Client: The target is a bacterial acyltransferase: MERADRREGGGGRRARRQSGARGPGVERYTAAAYVDSGEGARLRRVLLRAVCKTFGNGVRIGLGVLVLHPHTFEIGDAVFIGAQTYLQGRHDGQCVIGPHTWIGPQSYFDCRSLTLEEYVGWGPGAKVLGSEHTGEPIDKPIIQTDLVIKPVRVKKWADIGVNAVLLPGVTVGEGAIVGAGAVVTKDVADWAIVAGVPAKRIKWRKEPAAKA

The starting minibinder is: GVDLENITPEELEELKAEIKAELEELLKDSPEGMKLLEAMMDAFEKEPDGPFGRAQTLMLMREALLRAAKDPEYRRKVSAQYKKEKAEDEAAAQ

The two are predicted to dock like this:
């Protein structure tokens, strides 16, 4: 897989050029949707800085990002949050997004108690759940049963694949890779690669020490 | 309230007008607060987002400025930060 040059180039203009008699506004609208520019983008950053618990320098927030209970968020330097991502905080919760973490568009965060450490790569459409209903007593509808909040942590340098789902209470270890579409039901060890539903370790990026 | 996820452009304009009027009334005796509101509304008009994202911006603006209306220290912090980020953006653009 040889795409290192395209990951940093960022400007895949090649993809849009060959639409023959394309409408005059389509490319301009698409470009505007990707380019965070102008006074509106500044306004969103300033407002989130004003209401978040902490808000770092160089943060970029995509169009359509929703942040509920923003006062419960700590957002580090140089964080990117992609368009249409939903960050559902809770009035008595805490969400920490460490510096240099990149969050792809259309992600869903139940941020009741969540920590993403620094340099996490979070794939587009990936989701995290921070709570679940008890389902008890059995003679009530599940949505009327109590919620249990189970903290989720993604350690530094981990990469969460496109459309992956993290269930409540899991920790994804340092430098781990969660495969696209995986459903993480249990902790992921440092430097592990996991995949599937439910996610299982398929290999190591870095083997555990033989004797700790 | 308003269903933000399905807000129409017409509903967005109504929401904007309501929030602006509310904030103008609360800030009417603060020239600094009114200036901040005017600057933020001007920037809001230039926001390229769709109706849903723009509605979120209005709700954030309401939250920040309602608090600023009641807390002079917070108001100064918000105003100072807005000016700082504007200056930084202008310097980076040049």
């Amino acid at each position: 897989m040889e795409r290192a040059d395209r990951r940093e180039g960022g400007g895949g203009r090649r993809a849009r050029r060959q639409s023959g008699a394309r409408g005059p506004g389509v490319e301009r609208y698409t470009a505007a949707a990707y380019v965070d520019s102008g006074e509106g983008a500044r306004l969103r950053r300033v407002l989130l800085r004003a209401v978040c618990k902490t808000f770092g320098n160089g943060v970029r927030i995509g169009l359509g990002v929703l942040v509920l209970h923003p006062h419960t968020f700590e957002i580090g330097d140089a964080v990117f949050i992609g368009a249409q991502t939903y960050l559902q905080g809770r009035h008595d919760g805490q969400c920490v997004i460490g510096p240099h973490t990149w969050i792809g568009p259309q992600s869903y965060f139940d941020c009741r108690s969540l920590t993403l450490e620094e340099y996490v790569g979070w794939g587009p459409g990936a989701k995290v759940l921070g709570s679940e209903h008890t389902g008890e007593p059995i003679d009530k509808p599940i949505i009327q049963t109590d919620l249990v909040i189970k903290p989720v942590r993604v350690k530094k340098w981990a990469d969460i694949g496109v459309n992956a789902v993290l269930l409540p209470g899991v920790t994804v270890g340092e430098g781990a890779i969660v495969g696209a579409g995986a459903v993480v039901t249990k902790d992921v060890a440092d430097w592990a690669i996991v995949a599937g539903v439910p996610a299982k370790r398929i290999k190591w990026r870095k083997e555990p020490a033989a004797k700790a | 309230g308003v269903d933000l996820e399905n807000i129409t452009p017409e509903e967005l304009e109504e929401l904007k007008a309501e929030i602006k009027a509310e904030l103008e009334e609360l800030l009417k005796d603060s020239p600094e607060g009114m200036k901040l509101l005017e600057a933020m509304m001007d920037a809001f008009e230039k926001e390229p987002d769709g109706p849903f994202g723009r509605a979120q911006t209005l709700m954030l603006m309401r939250e920040a400025l309602l608090r600023a209306a009641k807390d002079p220290e917070y108001r100064r912090k918000v105003s100072a930060q807005y000016k700082k980020e504007k200056a930084e953006d202008e310097a980076a653009a040049q």

Consultant: All structures and outcomes here are computed predictions, not measurements.

Client: What happens with Lys46Arg in the binder's helix 2 and Ala64Pro in helix 3?

Consultant: The pair ranks far worse than the start. Lys46 forms a salt bridge with target Glu39, and Ala64 grazes target Leu47, Ala50 and Val51, but the variant cannot be placed reliably. Proline probably disrupts helix 3, though this step does not separate the mutations.

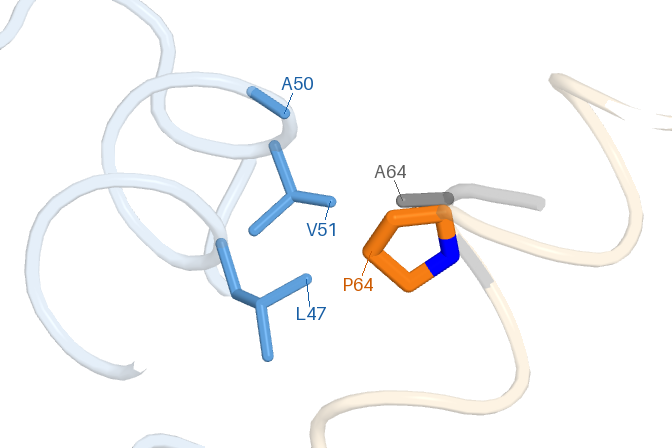
Ala64Pro near target Leu47, Ala50 and Val51, with the old side chain gray, the new one orange and target residues blue. The close-ups each come from a single predicted structure, whose polar contacts are dashed; the text follows the consensus of the predictions, so the two can differ.

Client: And Phe44Ile, in helix 2?

Consultant: It is predicted to impair binding. Isoleucine rests against target Leu43, which phenylalanine only brushes, but binder Ala43 loses contact with target Glu39. The aromatic ring may help support the binder's own fold.

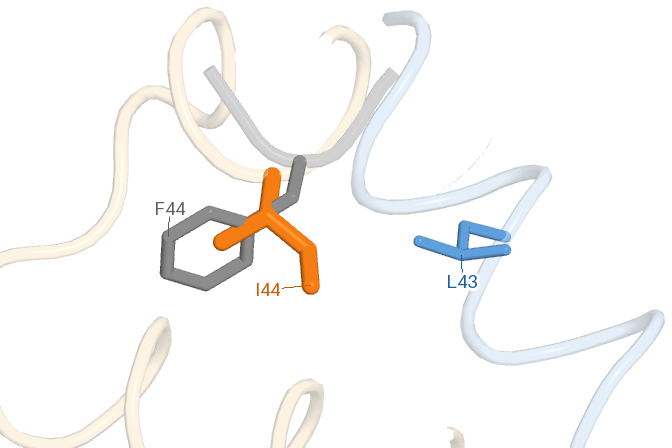
Phe44Ile beside target Leu43.

Client: How about Leu26Lys, in helix 1?

Consultant: That ranks better and becomes the current lead. Neither residue touches the target consistently, and binder Asp49 stops leaning on target Leu63, so the contacts don't explain the gain.

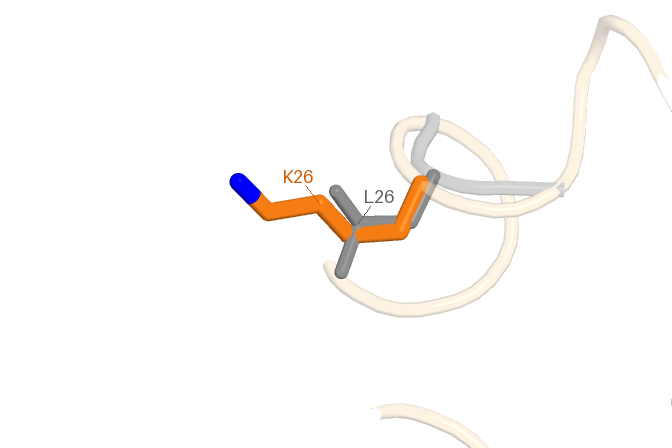
Leu26Lys, with the old binder laid onto the new pose.

Client: Next come Phe44Met and, in helix 4, Tyr82Gln.

Consultant: Together they rank far worse than the current lead. Methionine, like phenylalanine, only skims target Leu43. Tyr82 spans target Arg42, Leu43 and Val46, whereas glutamine keeps just Val46. Losing the broad ring is a plausible cause, but Phe44Met may contribute.

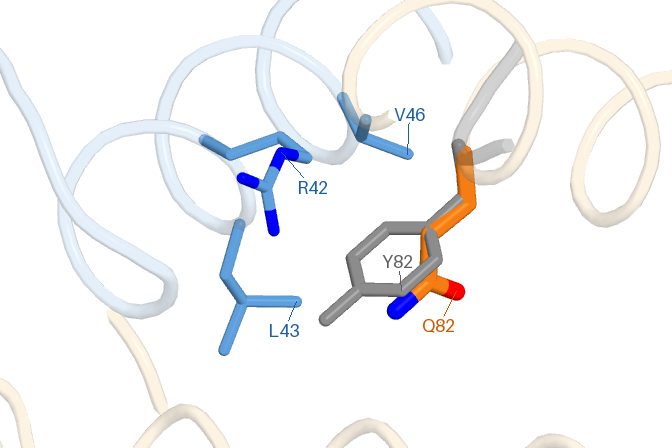
Tyr82Gln with target Arg42, Leu43 and Val46.

Client: What does Lys86Trp do in helix 4?

Consultant: It ranks worse. Either side chain lies against target Arg42. Elsewhere, binder Val78 gains contact with target Ala50, but binder Ala43 and Lys46 lose their respective packing and salt bridge with target Glu39. The bulky ring may shift the binder at helix 2's expense.

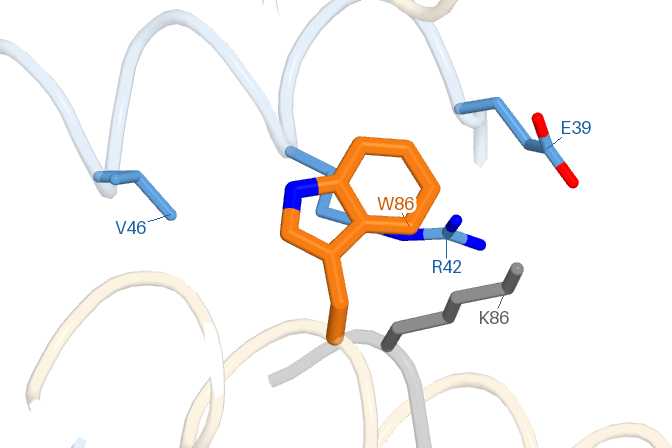
Lys86Trp with target Glu39, Arg42 and Val46.

Client: Suppose Lys86Gln comes with Met61Phe, in helix 3?

Consultant: Predicted binding is impaired. Position 61 still meets target Leu47 and position 86 still meets target Arg42, so the contacts offer no clear reason, and neither mutation can be singled out.

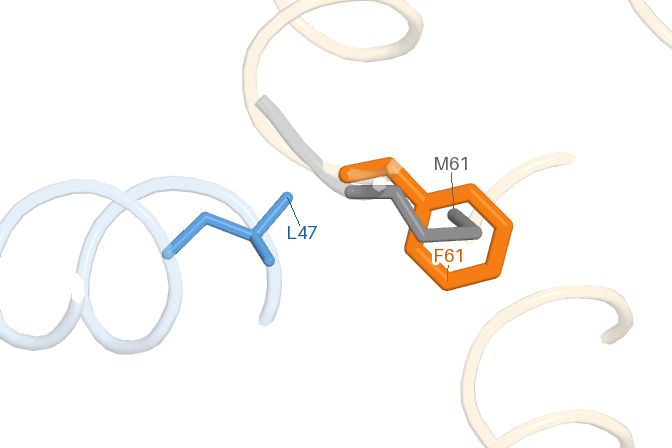
Met61Phe by target Leu47, with the old binder laid onto the new pose.

Client: How does Thr57Glu fare in helix 3?

Consultant: This step ranks worse. Threonine sits against target Leu43 and hydrogen-bonds to target Arg44. Glutamate makes a salt bridge with that arginine, but binder Asp49 loses its own, while binder Phe52 and Tyr82 part from target Leu66 and Leu43, respectively. The new pairing seems to displace more than it adds.

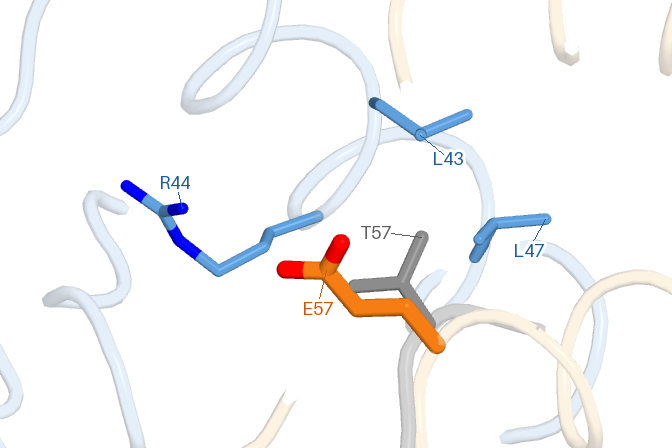
Thr57Glu with target Leu43, Arg44 and Leu47, the old binder overlaid on the new pose.

Client: And Ala92Gly, near the end of helix 4?

Consultant: The ranking is essentially unchanged, and the current lead stays. Glycine gives up only a glancing touch with target Arg17, which apparently matters little.

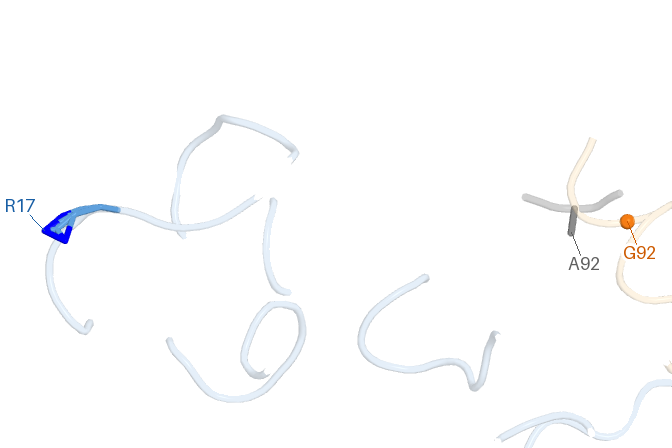
Ala92Gly near target Arg17.

Client: What about Thr57Asp plus Glu85Tyr, in helix 4?

Consultant: The combination ranks worse. Asp57 forms a salt bridge with target Arg44 and touches target Leu47, but both it and binder Tyr82 lose target Leu43. Tyr85 still covers target Arg42 and Val46, yet trades glutamate's salt bridges with target Arg45 and Arg49 for packing and a hydrogen bond. Either loss could matter.

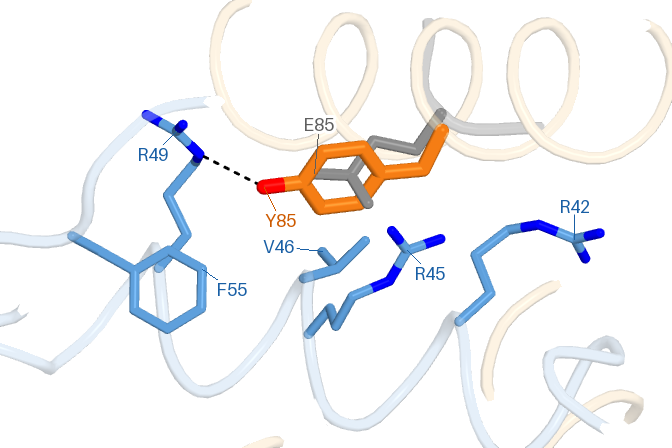
Glu85Tyr with target Arg42, Arg45, Val46, Arg49 and Phe55.

Client: Then Thr57Ile with Tyr82Val?

Consultant: These are predicted to impair binding. Isoleucine contacts target Leu43 and Arg44 but lacks threonine's hydrogen-bonding hydroxyl. Valine scarcely reaches target Val46 and loses tyrosine's contacts with target Arg42 and Leu43. Hydrophobicity alone may not replace reach and polarity, though the effects are entangled.

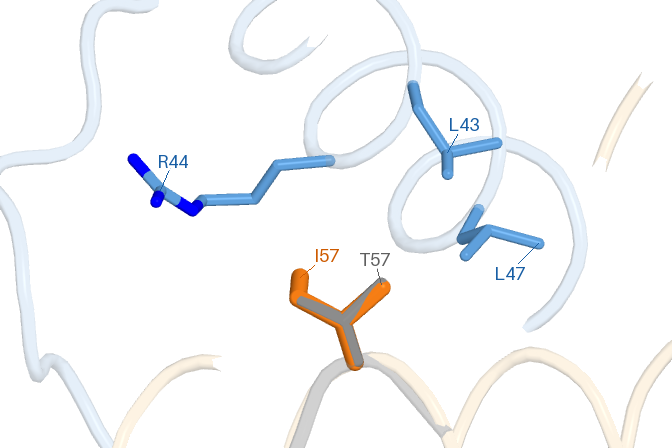
Thr57Ile with target Leu43, Arg44 and Leu47, the old binder overlaid on the new pose.

Client: What of Glu5Leu, in the opening loop, with Phe52Ala in helix 3?

Consultant: They rank better, and both join the current lead. Leucine settles against target Tyr86, which glutamate hardly reaches, and alanine keeps phenylalanine's contact with target Leu66. A nonpolar partner plausibly suits the tyrosine ring, but reduced bulk at 52 could also help.

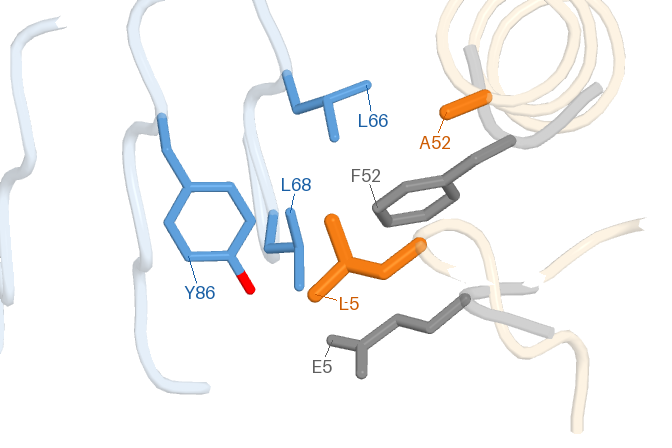
Glu5Leu and Phe52Ala with target Leu66, Leu68 and Tyr86.

Client: How does Asp89His do in helix 4?

Consultant: It ranks far worse. Aspartate forms salt bridges with target Arg42 and Arg45, whereas the histidine variant has no dependable placement. Histidine is mostly neutral, so the negative charge probably helps anchor this helix.

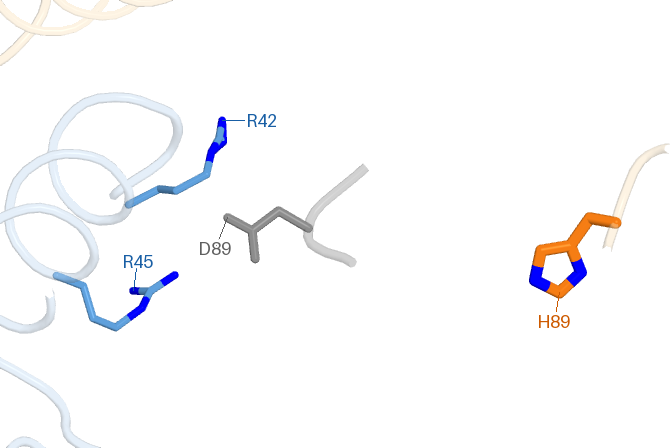
Asp89His with target Arg42 and Arg45, the variant laid onto the earlier design's pose.

Client: And Pro48Lys, in the loop between helices 2 and 3?

Consultant: Predicted binding improves, so it is carried forward. Lysine only grazes target Leu63, where proline rests, and binder Glu47 loses its salt bridge with target Arg44. Those losses don't account for the gain, though a freer loop might.

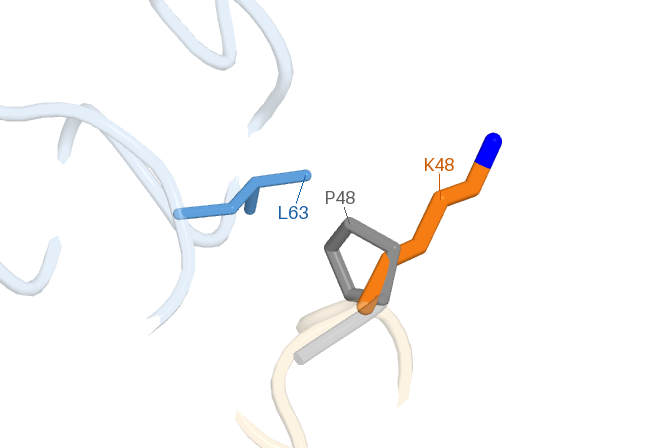
Pro48Lys beside target Leu63.

Client: What about Pro31Glu, in helix 2?

Consultant: It ranks about level and is not kept. Neither residue has a lasting target contact. The salt bridge with target Arg44 passes from binder Asp49 to Glu47, possibly an even trade.

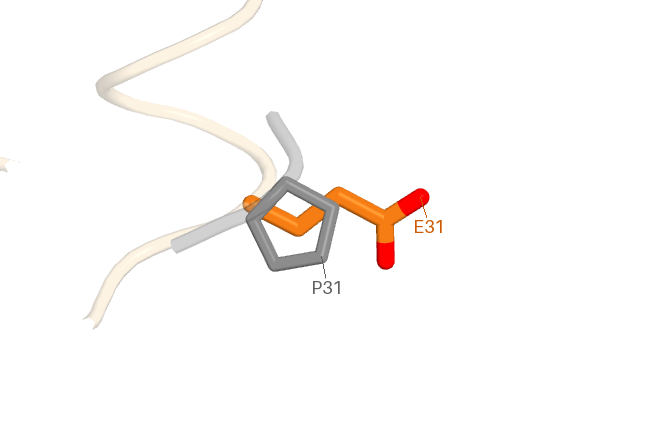
Pro31Glu in the binder.

Client: And Glu47Asp, in the loop after helix 2, with Gln81Asp in helix 4?

Consultant: This pair ranks better and becomes the current lead. Asp47 stays against target Gly40 and adds a salt bridge with target Arg44, while binder Asp49 gains packing with target Arg44 and Leu63. Asp81 keeps glutamine's contact with target Arg49 and adds a salt bridge to it. Better charge matching is a likely reason, though neither mutation is tested alone.

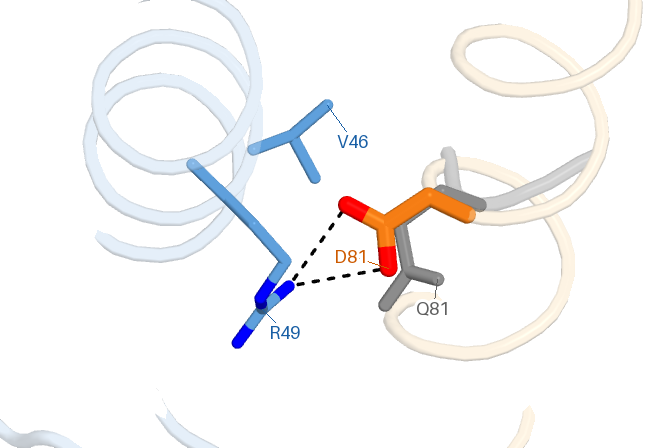
Gln81Asp with target Val46 and Arg49.

Client: Which design is best overall?

Consultant: The one carrying Glu5Leu, Leu26Lys, Glu47Asp, Pro48Lys, Phe52Ala and Gln81Asp. It ranks far better than the start, with a confidently predicted interface: GVDLLNITPEELEELKAEIKAELEEKLKDSPEGMKLLEAMMDAFEKDKDGPAGRAQTLMLMREALLRAAKDPEYRRKVSADYKKEKAEDEAAAQ

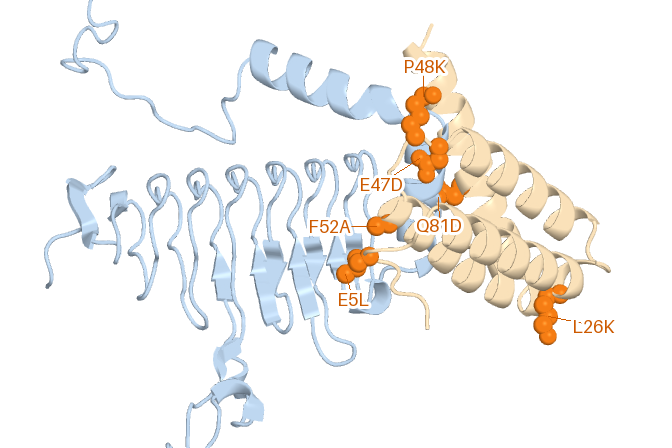
The final complex, with the target pale blue, the binder pale orange and side chains that differ from the start as orange spheres.

Client: So what does this target want from a binder?

Consultant: The predictions favor acidic side chains around a nonpolar center. Binder Asp81, Glu85 and Asp89 face the target's Arg42, Arg45 and Arg49, with the clearest evidence for Asp89, while binder Asp47 and Asp49 pair with target Arg44.

Between them, binder Met40, Thr57, Leu60, Met61 and Tyr82 cover the target's patch of Leu43, Val46 and Leu47. Small, neutral threonine appears preferred at 57, and a large aromatic at 82, though the latter is only changed alongside other mutations. At the edge, leucine at 5 and alanine at 52 are favored together, meeting target Tyr86 and Leu66. Lysines at binder positions 26 and 48 also help, for unclear reasons.

The predictions argue against removing the charge at binder position 89, replacing Phe44, putting tryptophan at 86 and, probably, placing proline within helix 3. They also disfavor an acid at 57, where a new salt bridge comes at the cost of existing contacts.